# Reshaping a minibinder for thiamine-monophosphate kinase

The starting design is a 94-residue minibinder that lays its β-sheet across helices and loops of thiamine-monophosphate kinase from Pseudomonadota. All structures and binding effects here are computed rather than measured, so they may be mistaken.

Target sequence: MPSEFALIERHFKRPARHSVLGVGDDAAIVRPAPGMEIVVTTDMLVAGTHFLPDADPADLGWKTLAVNLSDLAAMGALPRWALLSLALPADKAADEAWLAAYAEGFFACADTFAVDLIGGDTTRGPLAFNVTLFGEIPAGQALLRSAARPADEIWISGTLGLATLGLAQRQARCRLMEPLRSACLRALDRPQPRIALGRALAQDGLAHAAIDVSDGLLADLGHILERSQATATLHFDRLPAAVLYCGNDVDARLATDCLLGGGDDYELAFTAPAARHEDILALGARLQIPLTCIGTVAAGPAGRIHLLDADGREMSPARRGYDHFAPATADTDTAEKKT

Starting binder: MKLKVKAAKAKAKTEDGKELEGVVVYVVPEDEKDFDPSDPSSGDPIEMIFFMKNPDDGAFELAAIGSLKDAKKAKELFKKSPKIKELKLTEVKL

Computed backbone of the complex, before any changes:
């Protein structure tokens, strides 16, 4: 069995781009550029909770870093440095091909976004990965969840629900045909963090508030609205997800659950002044990223979302999503109106 | 409103000579006249979704989304895509 240091040397040591001192000493040394603030995030992926135990190791390597990059994208930050901690069961620690593939996927992502891996840890344990990711942003430019304003438009990047539908396929809960099958599996396994979008939104002053969509559109948008003390109206017919309804073995309830409450999208949701509408469309064209306006922010109870159908009627999530989407806010409001 | 789905294979050639493959999926009203997915001007699709095939592994990725009210933007997306010189669409069934 190779030692922890041998695993690091063989699989995880790379030349640094942004570091004074990278991997190879008791600590790394980094220096922020003048006028920059440091943005820090950390995320853990645990087998069985966040990914299937038999997932491809190169896809896992990519995803481990990409989900952290999505947090930086939502802040509008430039990614710079990462720490990677691995907990490995004995069989994975002994599996050189698995480790090499994981490192290949991790560094494919790191190279794409110019991230230095500057340290971390490897230990015996259940299969889990943790990344702490550091980025830089010019002072005062960070996108915050608390900055949405009444009359802002609400925008999303890409499409939502593909990753969760891909998981459903992998679990044999549906059968997808191409092109939807591979698009969903790729969205699940290799999310594309929206670093360029987040950076442009911050640099050009286009957005007031932003968040990445990791736990579901309604849940994550709710975090913006709670922190901004605001309400939203969303239009279901504006969501760019009609492709979810075109699968032969995907019923409308599954598609709706994936769209509204599915995790692992790692797209951005953001709010912006209505006067910036055409600037945002132009940004999407320049970056070749779909950007869709799906609703508006209003003054009102913090965290409230009114989801409307094409006829302007308020919708409730599907029953299975009820346990996870708290349509209890609608049902609870009905029960509590007698105060 | 009832919706139906039509699709076309897309073959494109970039200005630098690369060949790209993909699928365009169209969402149209069920009562839409004879929409021809090889000629998107034959009707008024509500939504167009481009899936581009990755040539290295054959997997599809979502590349673009357009809508009827964004028809001018769909035209702009073609202009700002990776410099597409030729585009051929051929109807397929999903």
């Amino acid at each position: 069995m190779p030692s922890e240091f041998a695993l690091i040397e063989r699989h995880f040591k790379r030349p640094a781009r942004h570091s004074v001192l990278g991997v190879g000493d008791d600590a790394a040394i980094v220096r922020p550029a003048p006028g920059m603030e440091i943005v820090v995030t950390t995320d853990m992926l645990v087998a069985g909770t966040h990914f299937l135990p038999d997932a491809d190791p190169a896809d896992l390597g990519w995803k481990t870093l990409a989900v952290n990059l999505s947090d930086l994208a939502a802040m509008g930050a430039l990614p710079r440095w990462a720490l990677l901690s691995l907990a490995l069961p004995a069989d994975k620690a002994a599996d050189e091909a698995w480790l090499a593939a994981y490192a290949e996927g991790f560094f494919a992502c790191a190279d794409t976004f110019a991230v230095d891996l500057i340290g971390g840890d490897t230990t015996r344990g259940p299969l889990a990965f943790n990344v702490t990711l550091f980025g830089e942003i010019p002072a005062g430019q960070a996108l915050l969840r608390s900055a949405a304003r009444p009359a802002d438009e609400i925008w999303i990047s890409g499409t939502l629900g593909l990753a969760t539908l891909g998981l459903a396929q992998r679990q044999a809960r549906c059968r997808l045909m191409e092109p939807l099958r591979s698009a969903c599996l790729r969205a699940l396994d290799r999310p594309q963090p929206r670093i360029a979008l987040g950076r442009a939104l911050a640099q050009d002053g286009l957005a007031h508030a932003a968040i990445d969509v990791s736990d579901g559109l309604l849940a994550d948008l709710g975090h913006i609205l709670e922190r901004s003390q605001a309400t939203a109206t969303l239009h279901f017919d504006r969501l760019p997800a009609a492709v979810l309804y075109c699968g032969n073995d995907v019923d409308a309830r599954l598609a709706t659950d994936c769209l509204l409450g599915g995790g692992d999208d790692y797209e951005l949701a953001f709010t912006a002044p209505a006067a910036r509408h055409e600037d945002i469309l132009a940004l999407g064209a320049r970056l070749q990223i779909p950007l869709t306006c799906i609703g508006t922010v209003a003054a009102g109870p913090a965290g409230r979302i009114h989801l409307l159908d094409a006829d302007g009627r308020e919708m409730s999530p599907a029953r299975r999503g009820y346990d996870h989407f708290a349509p209890a806010t609608a049902d609870t409001d009905t029960a509590e109106k007698k105060t | 409103m009832k919706l139906k789905v039509k699709a076309a294979k897309a073959k494109a050639k970039t200005e630098d000579g690369k060949e790209l493959e993909g699928v365009v999926v169209y969402v149209v009203p069920e009562d839409e006249k004879d929409f021809d997915p090889s000629d998107p001007s034959s009707g008024d699709p509500i939504e167009m979704i481009f899936f581009m095939k990755n040539p290295d592994d054959g997997a599809f990725e979502l590349a673009a989304i357009g809508s009827l009210k964004d028809a001018k933007k769909a035209k702009e997306l073609f202009k700002k895509s990776p410099k597409i010189k030729e585009l051929k669409l051929t109807e397929v069934k999903l």

Below, residues numbered up to 94 are the binder's, and higher numbers are the target's. The binder's V23, F51 and F60 gather around target P179, while V27, I49 and I65 meet the target stretch from P240 to V243. Binder L62 rests against T159 and L162, and both D57 and E61 form salt bridges with target R186.

Each trial modifies the baseline, meaning the best design so far.

## F51→I

Is F51→I predicted to harm binding? Yes, severely. The phenylalanine ring, on the third strand, spans target P179, A183 and V243. With isoleucine, no reliable complex emerges, perhaps because the shorter, branched chain cannot cover that nonpolar patch. F51 stays.

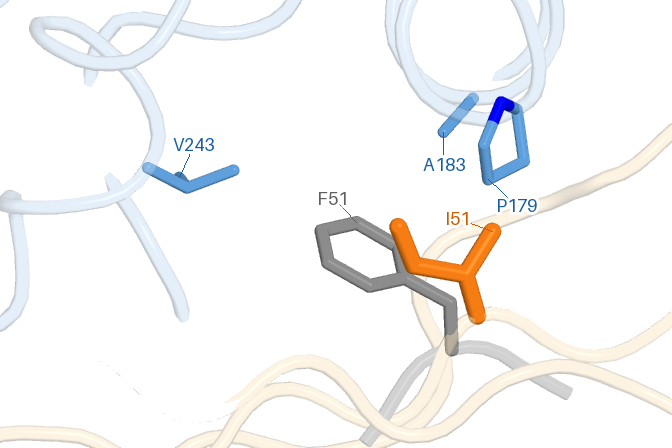
F51→I, with the old side chain in gray, the new one in orange, and target P179, A183 and V243 in blue. These views use one predicted model apiece and draw its polar contacts as dashes; the text counts only contacts that most of the models share.

## P82→Q

Where does P82→Q land relative to the baseline? On par, in the prediction. This proline in the binder's helix has no lasting contact with the target, and glutamine only grazes Q288. The baseline is unchanged.

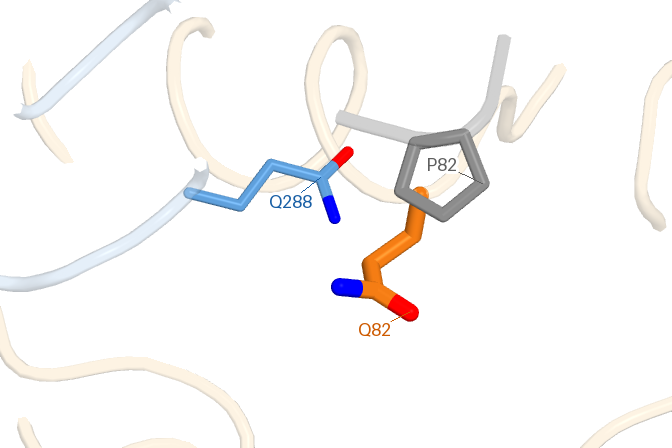
P82→Q beside target Q288.

## L62→P/A63→V

What is the expected effect of L62→P/A63→V? It should enhance binding. On the fourth strand, proline keeps leucine's contact with target L162 but gives up T159. Valine brushes Q288, I289 and P290, where alanine had no steady partner.

The binder also shifts. E47 gains hydrogen bonds to the target backbone at A241 and V243, while F60 loses its backbone bond to A183 and E61 eases off R186. The new seating may explain the gain, though neither substitution can be credited alone. Both enter the baseline.

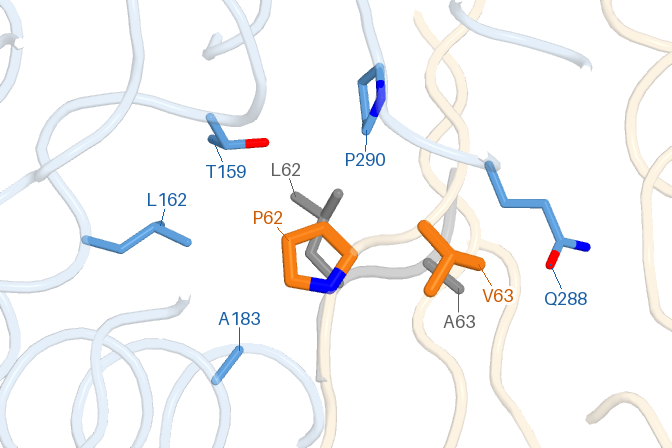
L62→P/A63→V with target T159, L162, A183, Q288 and P290.

## F51→L/E61→S

How is binding affected by F51→L/E61→S? Very negatively, the prediction says. In the baseline, F51 lies against target P179, L180 and A183, while E61 only skims R186 and Q192. The variant cannot be placed with confidence and is dropped. Losing the ring seems the likelier cause, although this pair does not isolate it.

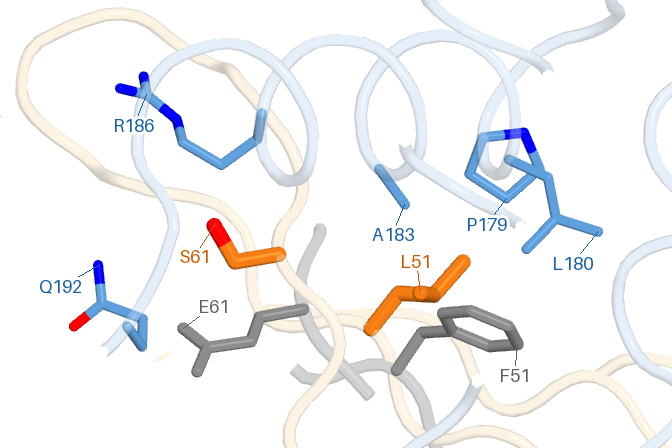
F51→L/E61→S with target P179, L180, A183, R186 and Q192.

## E47→Q/I49→F

Is it true that E47→Q/I49→F would leave binding unaffected? No, predicted binding drops sharply. E47 hydrogen-bonds to the backbone of target A241, A242 and V243, with I49 alongside, touching V243. The variant finds no convincing fit. Neutral glutamine may accept those bonds less well, or phenylalanine may crowd the site. Neither is kept.

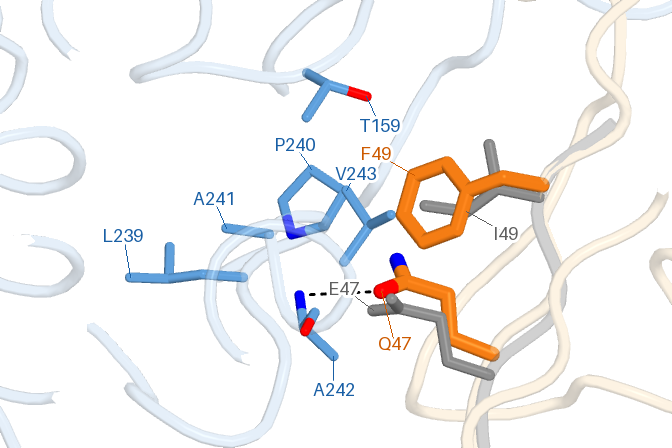
E47→Q/I49→F with target T159 and L239 through V243.

## V25→M/S81→H

Is V25→M/S81→H deleterious? No, it is predicted to be neutral. Methionine keeps valine's contact with target P179 and also reaches V243, while histidine, like serine, only grazes Q288. Elsewhere, P62 loses touch with target L162, possibly offsetting the added contact. The baseline stands.

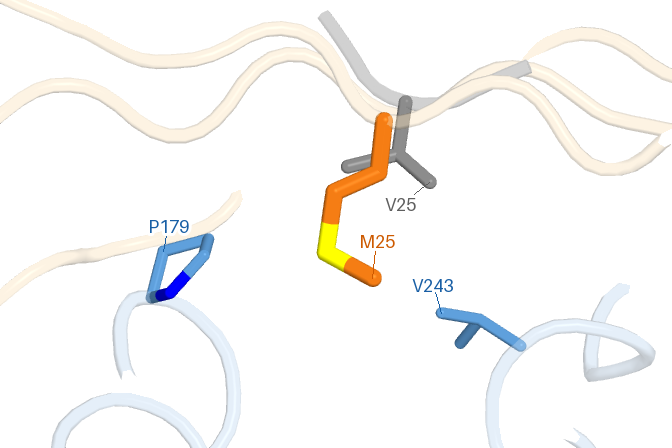
V25→M with target P179 and V243.

## E47→M

Where does E47→M fall against the baseline? Below it, as modelled. Methionine still touches target A242, but cannot reproduce glutamate's hydrogen bonds to the A241–V243 backbone. Binder V27 also comes away from A242. This suggests that the site needs a good hydrogen-bond acceptor as well as bulk. E47 stays.

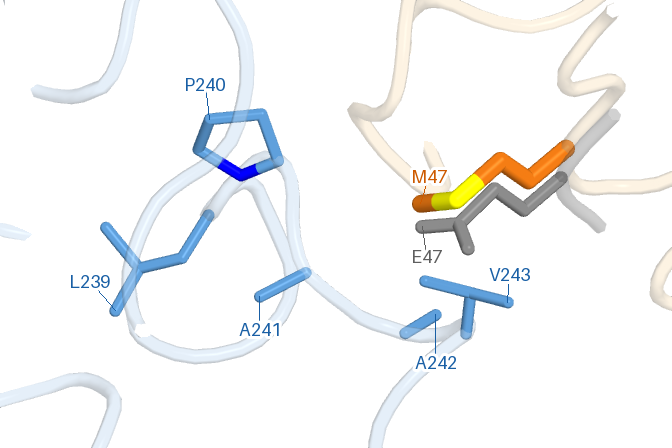
E47→M beside target L239 through V243.

## V5→P/F51→V

What should we expect from V5→P/F51→V? Greatly diminished binding in the prediction, with no dependable pose. In the baseline, V5 meets target C246 and G247, and F51 covers P179, L180 and A183. Proline could disrupt the first strand, and valine offers much less surface than phenylalanine. The pair is discarded.

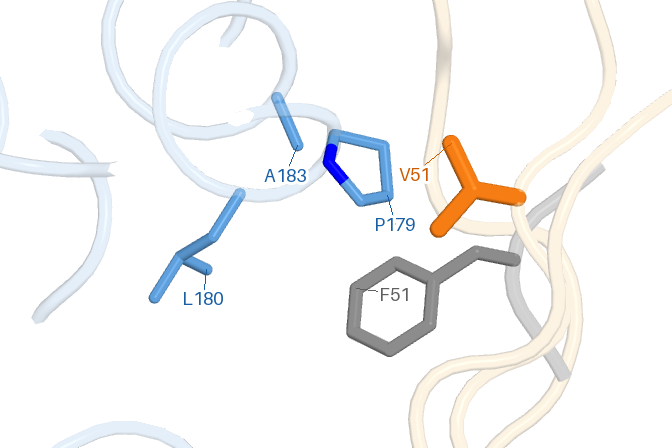
F51→V with target P179, L180 and A183.

## V25→I/P62→L/I65→L

How does binding respond to V25→I/P62→L/I65→L? Negatively, by the computation. I25 keeps target P179 and adds C246, position 62 trades L162 for V243, and L65 meets P240 and P290 as isoleucine did. F60 regains its backbone bond to A183, while E47 loses its bond to V243. This partial return to the starting arrangement may explain the decline. None is carried forward.

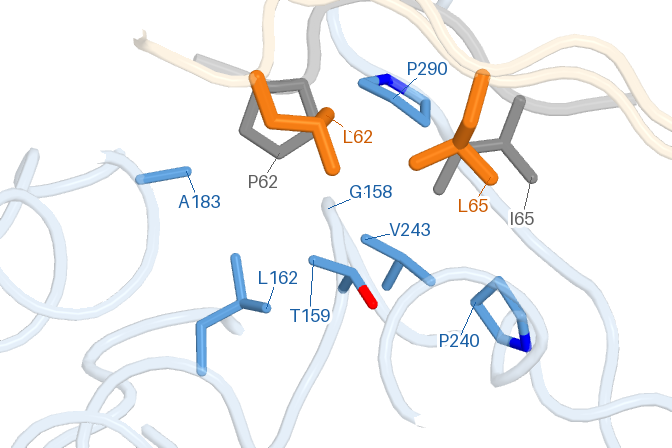
I65→L and P62→L amid target residues including L162, P240, V243 and P290.

## V25→L/A59→S/L94→Y

Would V25→L/A59→S/L94→Y leave binding as it is? No, predicted binding rises. L25 holds target P179 and extends to V243. S59 lightly touches S182 and R186, where alanine sat against R186. At the binder's tail, Y94 exchanges leucine's P179 contact for M177 and G247, and hydrogen-bonds to N248. The wider coverage plausibly helps, and all three join the baseline.

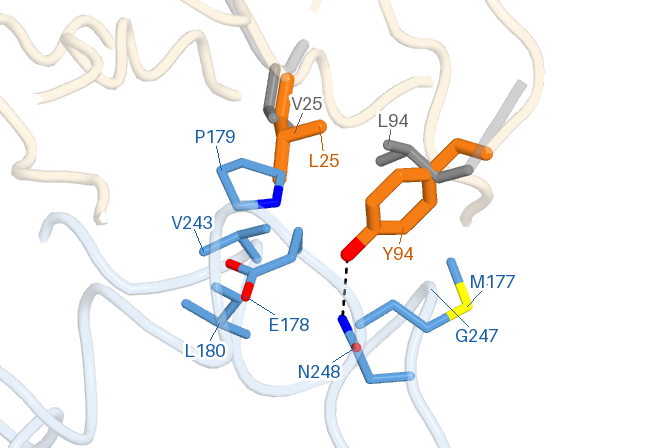
L94→Y and V25→L with target residues including M177, P179, V243, G247 and N248.

## F51→Y/F60→R/K69→Y

Does F51→Y/F60→R/K69→Y hurt predicted binding? Yes, badly. Y51 keeps target A183 but leaves P179 and L180 for R186. R60 loses phenylalanine's hold on E178 and P179, along with the backbone bond to S182. Y69 swaps a salt bridge with D237 for glancing contacts with R238 and T292.

The binder shifts, bringing V5 and A7 onto target P179 in place of V23 and pulling I65 off P240. More polar side chains at 51 and 60 probably suit the P179 patch poorly, though the lost salt bridge may also matter. The baseline holds.

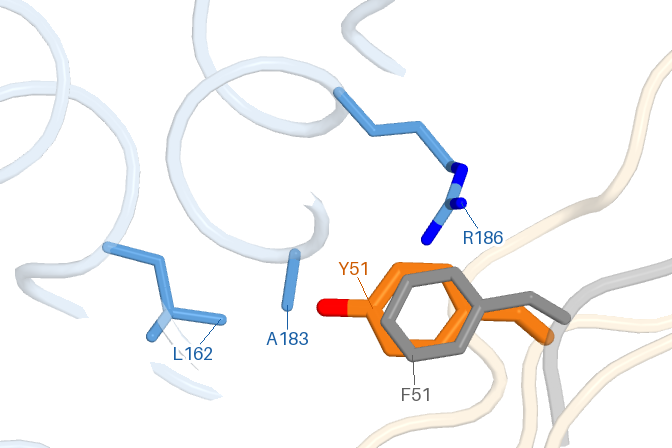
F51→Y with target L162, A183 and R186, the old binder overlaid on the new pose.

## Y94→L

Where does Y94→L land? Below the baseline, in predicted binding. Leucine merely skims target E178, giving up tyrosine's contacts with M177 and G247 and its hydrogen bond to N248. The long, hydroxyl-tipped ring therefore appears useful in this background, and it stays.

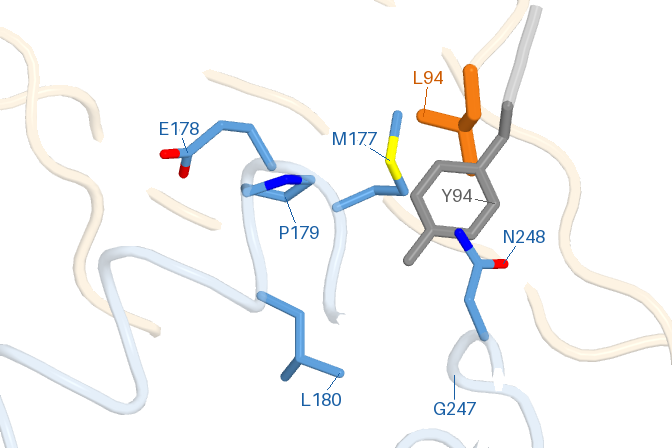
Y94→L with target M177 through L180, G247 and N248.

## L68→G/Y94→L

What is the expected effect of L68→G/Y94→L? Stronger predicted binding. L94 again loses the N248 bond and only brushes target M177 and E178. In the binder's loop, neither leucine nor glycine at 68 makes steady contact.

Since Y94→L alone is unfavorable on the same baseline, the gain points to L68→G. The contacts do not explain it, though glycine may let the loop adopt a less strained shape. Both substitutions are carried forward.

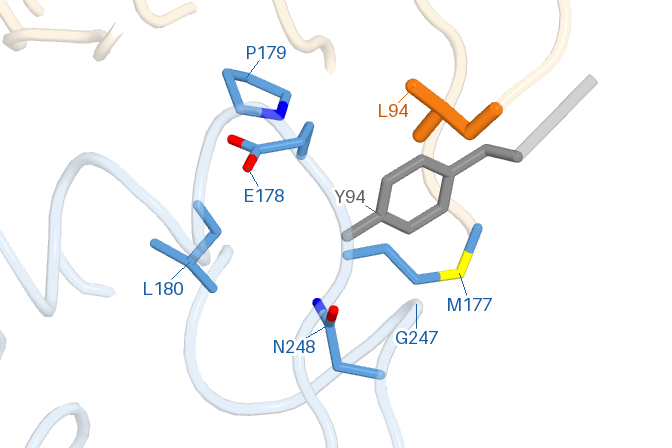
Y94→L near target M177 through L180, G247 and N248.

## L25→I/E47→R/P62→L

How is binding affected by L25→I/E47→R/P62→L? It is predicted to suffer greatly, with no credible docking. In the baseline, L25 touches target P179, P62 sits lightly by T159, L162, A183 and P290, and E47 bonds to the A241–V243 backbone. Arginine puts a positive donor where a negative acceptor was, a plausible cause that this trial cannot separate from the others. All three are dropped.

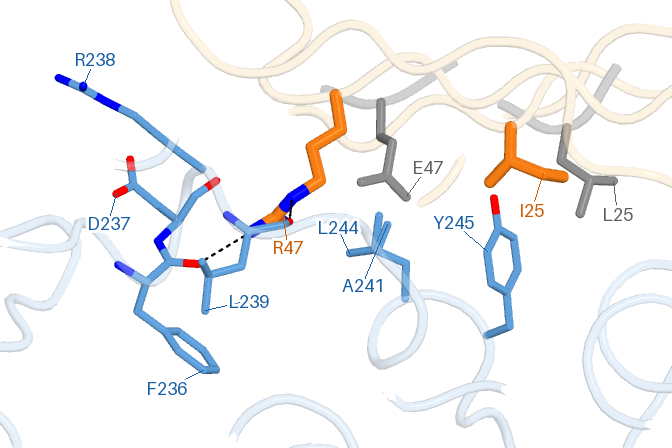
E47→R and L25→I with target residues including D237, R238, L239 and A241.

## P62→W/V63→S

Is it true that P62→W/V63→S makes no difference? No, computed binding falls steeply, and the binder has no trustworthy placement. Tryptophan may be too large for proline's spot beside target T159 and L162, while serine removes the nonpolar side chain resting on Q288. The baseline is retained.

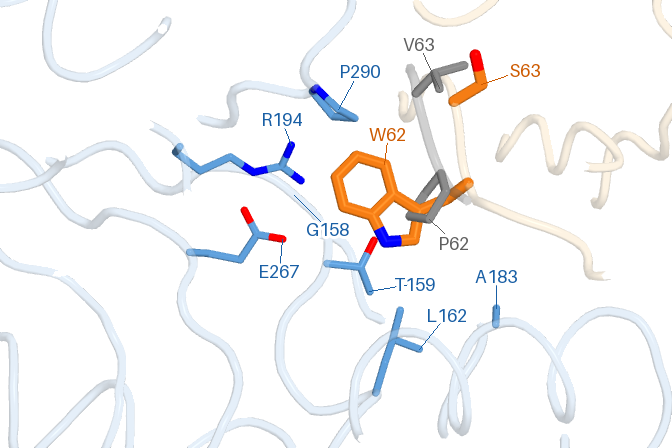
P62→W/V63→S with target residues including T159, L162, A183 and P290.

## P82→Q on the current baseline

Is P82→Q deleterious here? No, it is predicted to be advantageous. As before, glutamine only grazes target Q288, where proline had no steady contact. The differences lie elsewhere: S67 hydrogen-bonds to the backbone of target L239, G68 bonds backbone to backbone with D237, and P62 settles against T159. Meanwhile, E47 loses contact with P240, and L77 with L281.

The substitution was neutral in the starting design, so its benefit seems indirect and dependent on the intervening changes. It is kept.

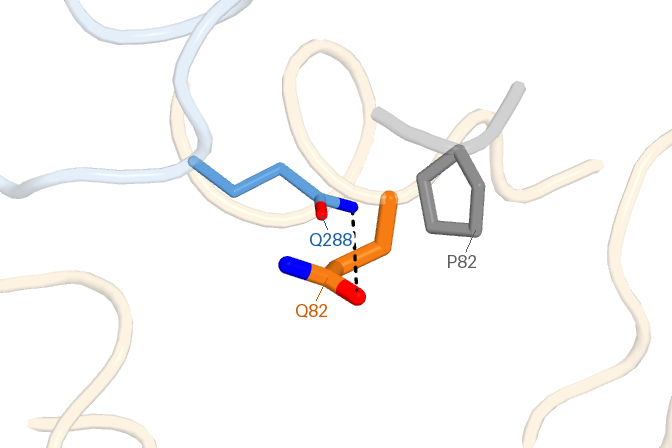
P82→Q beside target Q288, the old binder overlaid on the new pose.

## The resulting design

The best design carries V25→L/A59→S/L62→P/A63→V/L68→G/P82→Q. It ranks far above the start in predicted binding, and its interface is modelled with confidence.

Final binder: MKLKVKAAKAKAKTEDGKELEGVVLYVVPEDEKDFDPSDPSSGDPIEMIFFMKNPDDGSFEPVAIGSGKDAKKAKELFKKSQKIKELKLTEVKL

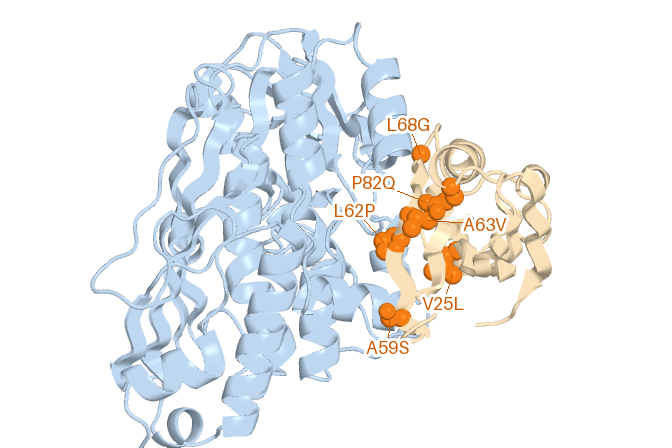
The final complex, with the target in pale blue, the binder in pale orange, and side chains that differ from the start as orange spheres.

## What this target wants

The predictions favor a nonpolar cover over target P179 and A183, built on phenylalanine at binder position 51 and flanked by V23, L25 and F60. They also favor glutamate at 47, accepting hydrogen bonds from the target's A241–V243 backbone, with aliphatic V27, I49 and I65 around that stretch.

Along the fourth strand, the preferred combination is a compact proline at 62 with valine at 63. Glycine in the following loop at 68 is favored too, and once Q82 is present, S67 and G68 bond to the target backbone at L239 and D237. Tyrosine at 94 helps in one background, but the best design does without it.

The predictions argue against replacing F51 or removing the carboxylate at 47, since every variant that does either falls behind. So do the combinations that exchange P62 for leucine or tryptophan. With those positions preserved, the predictions also reward some changes at residues that hardly touch the target, such as 68 and 82.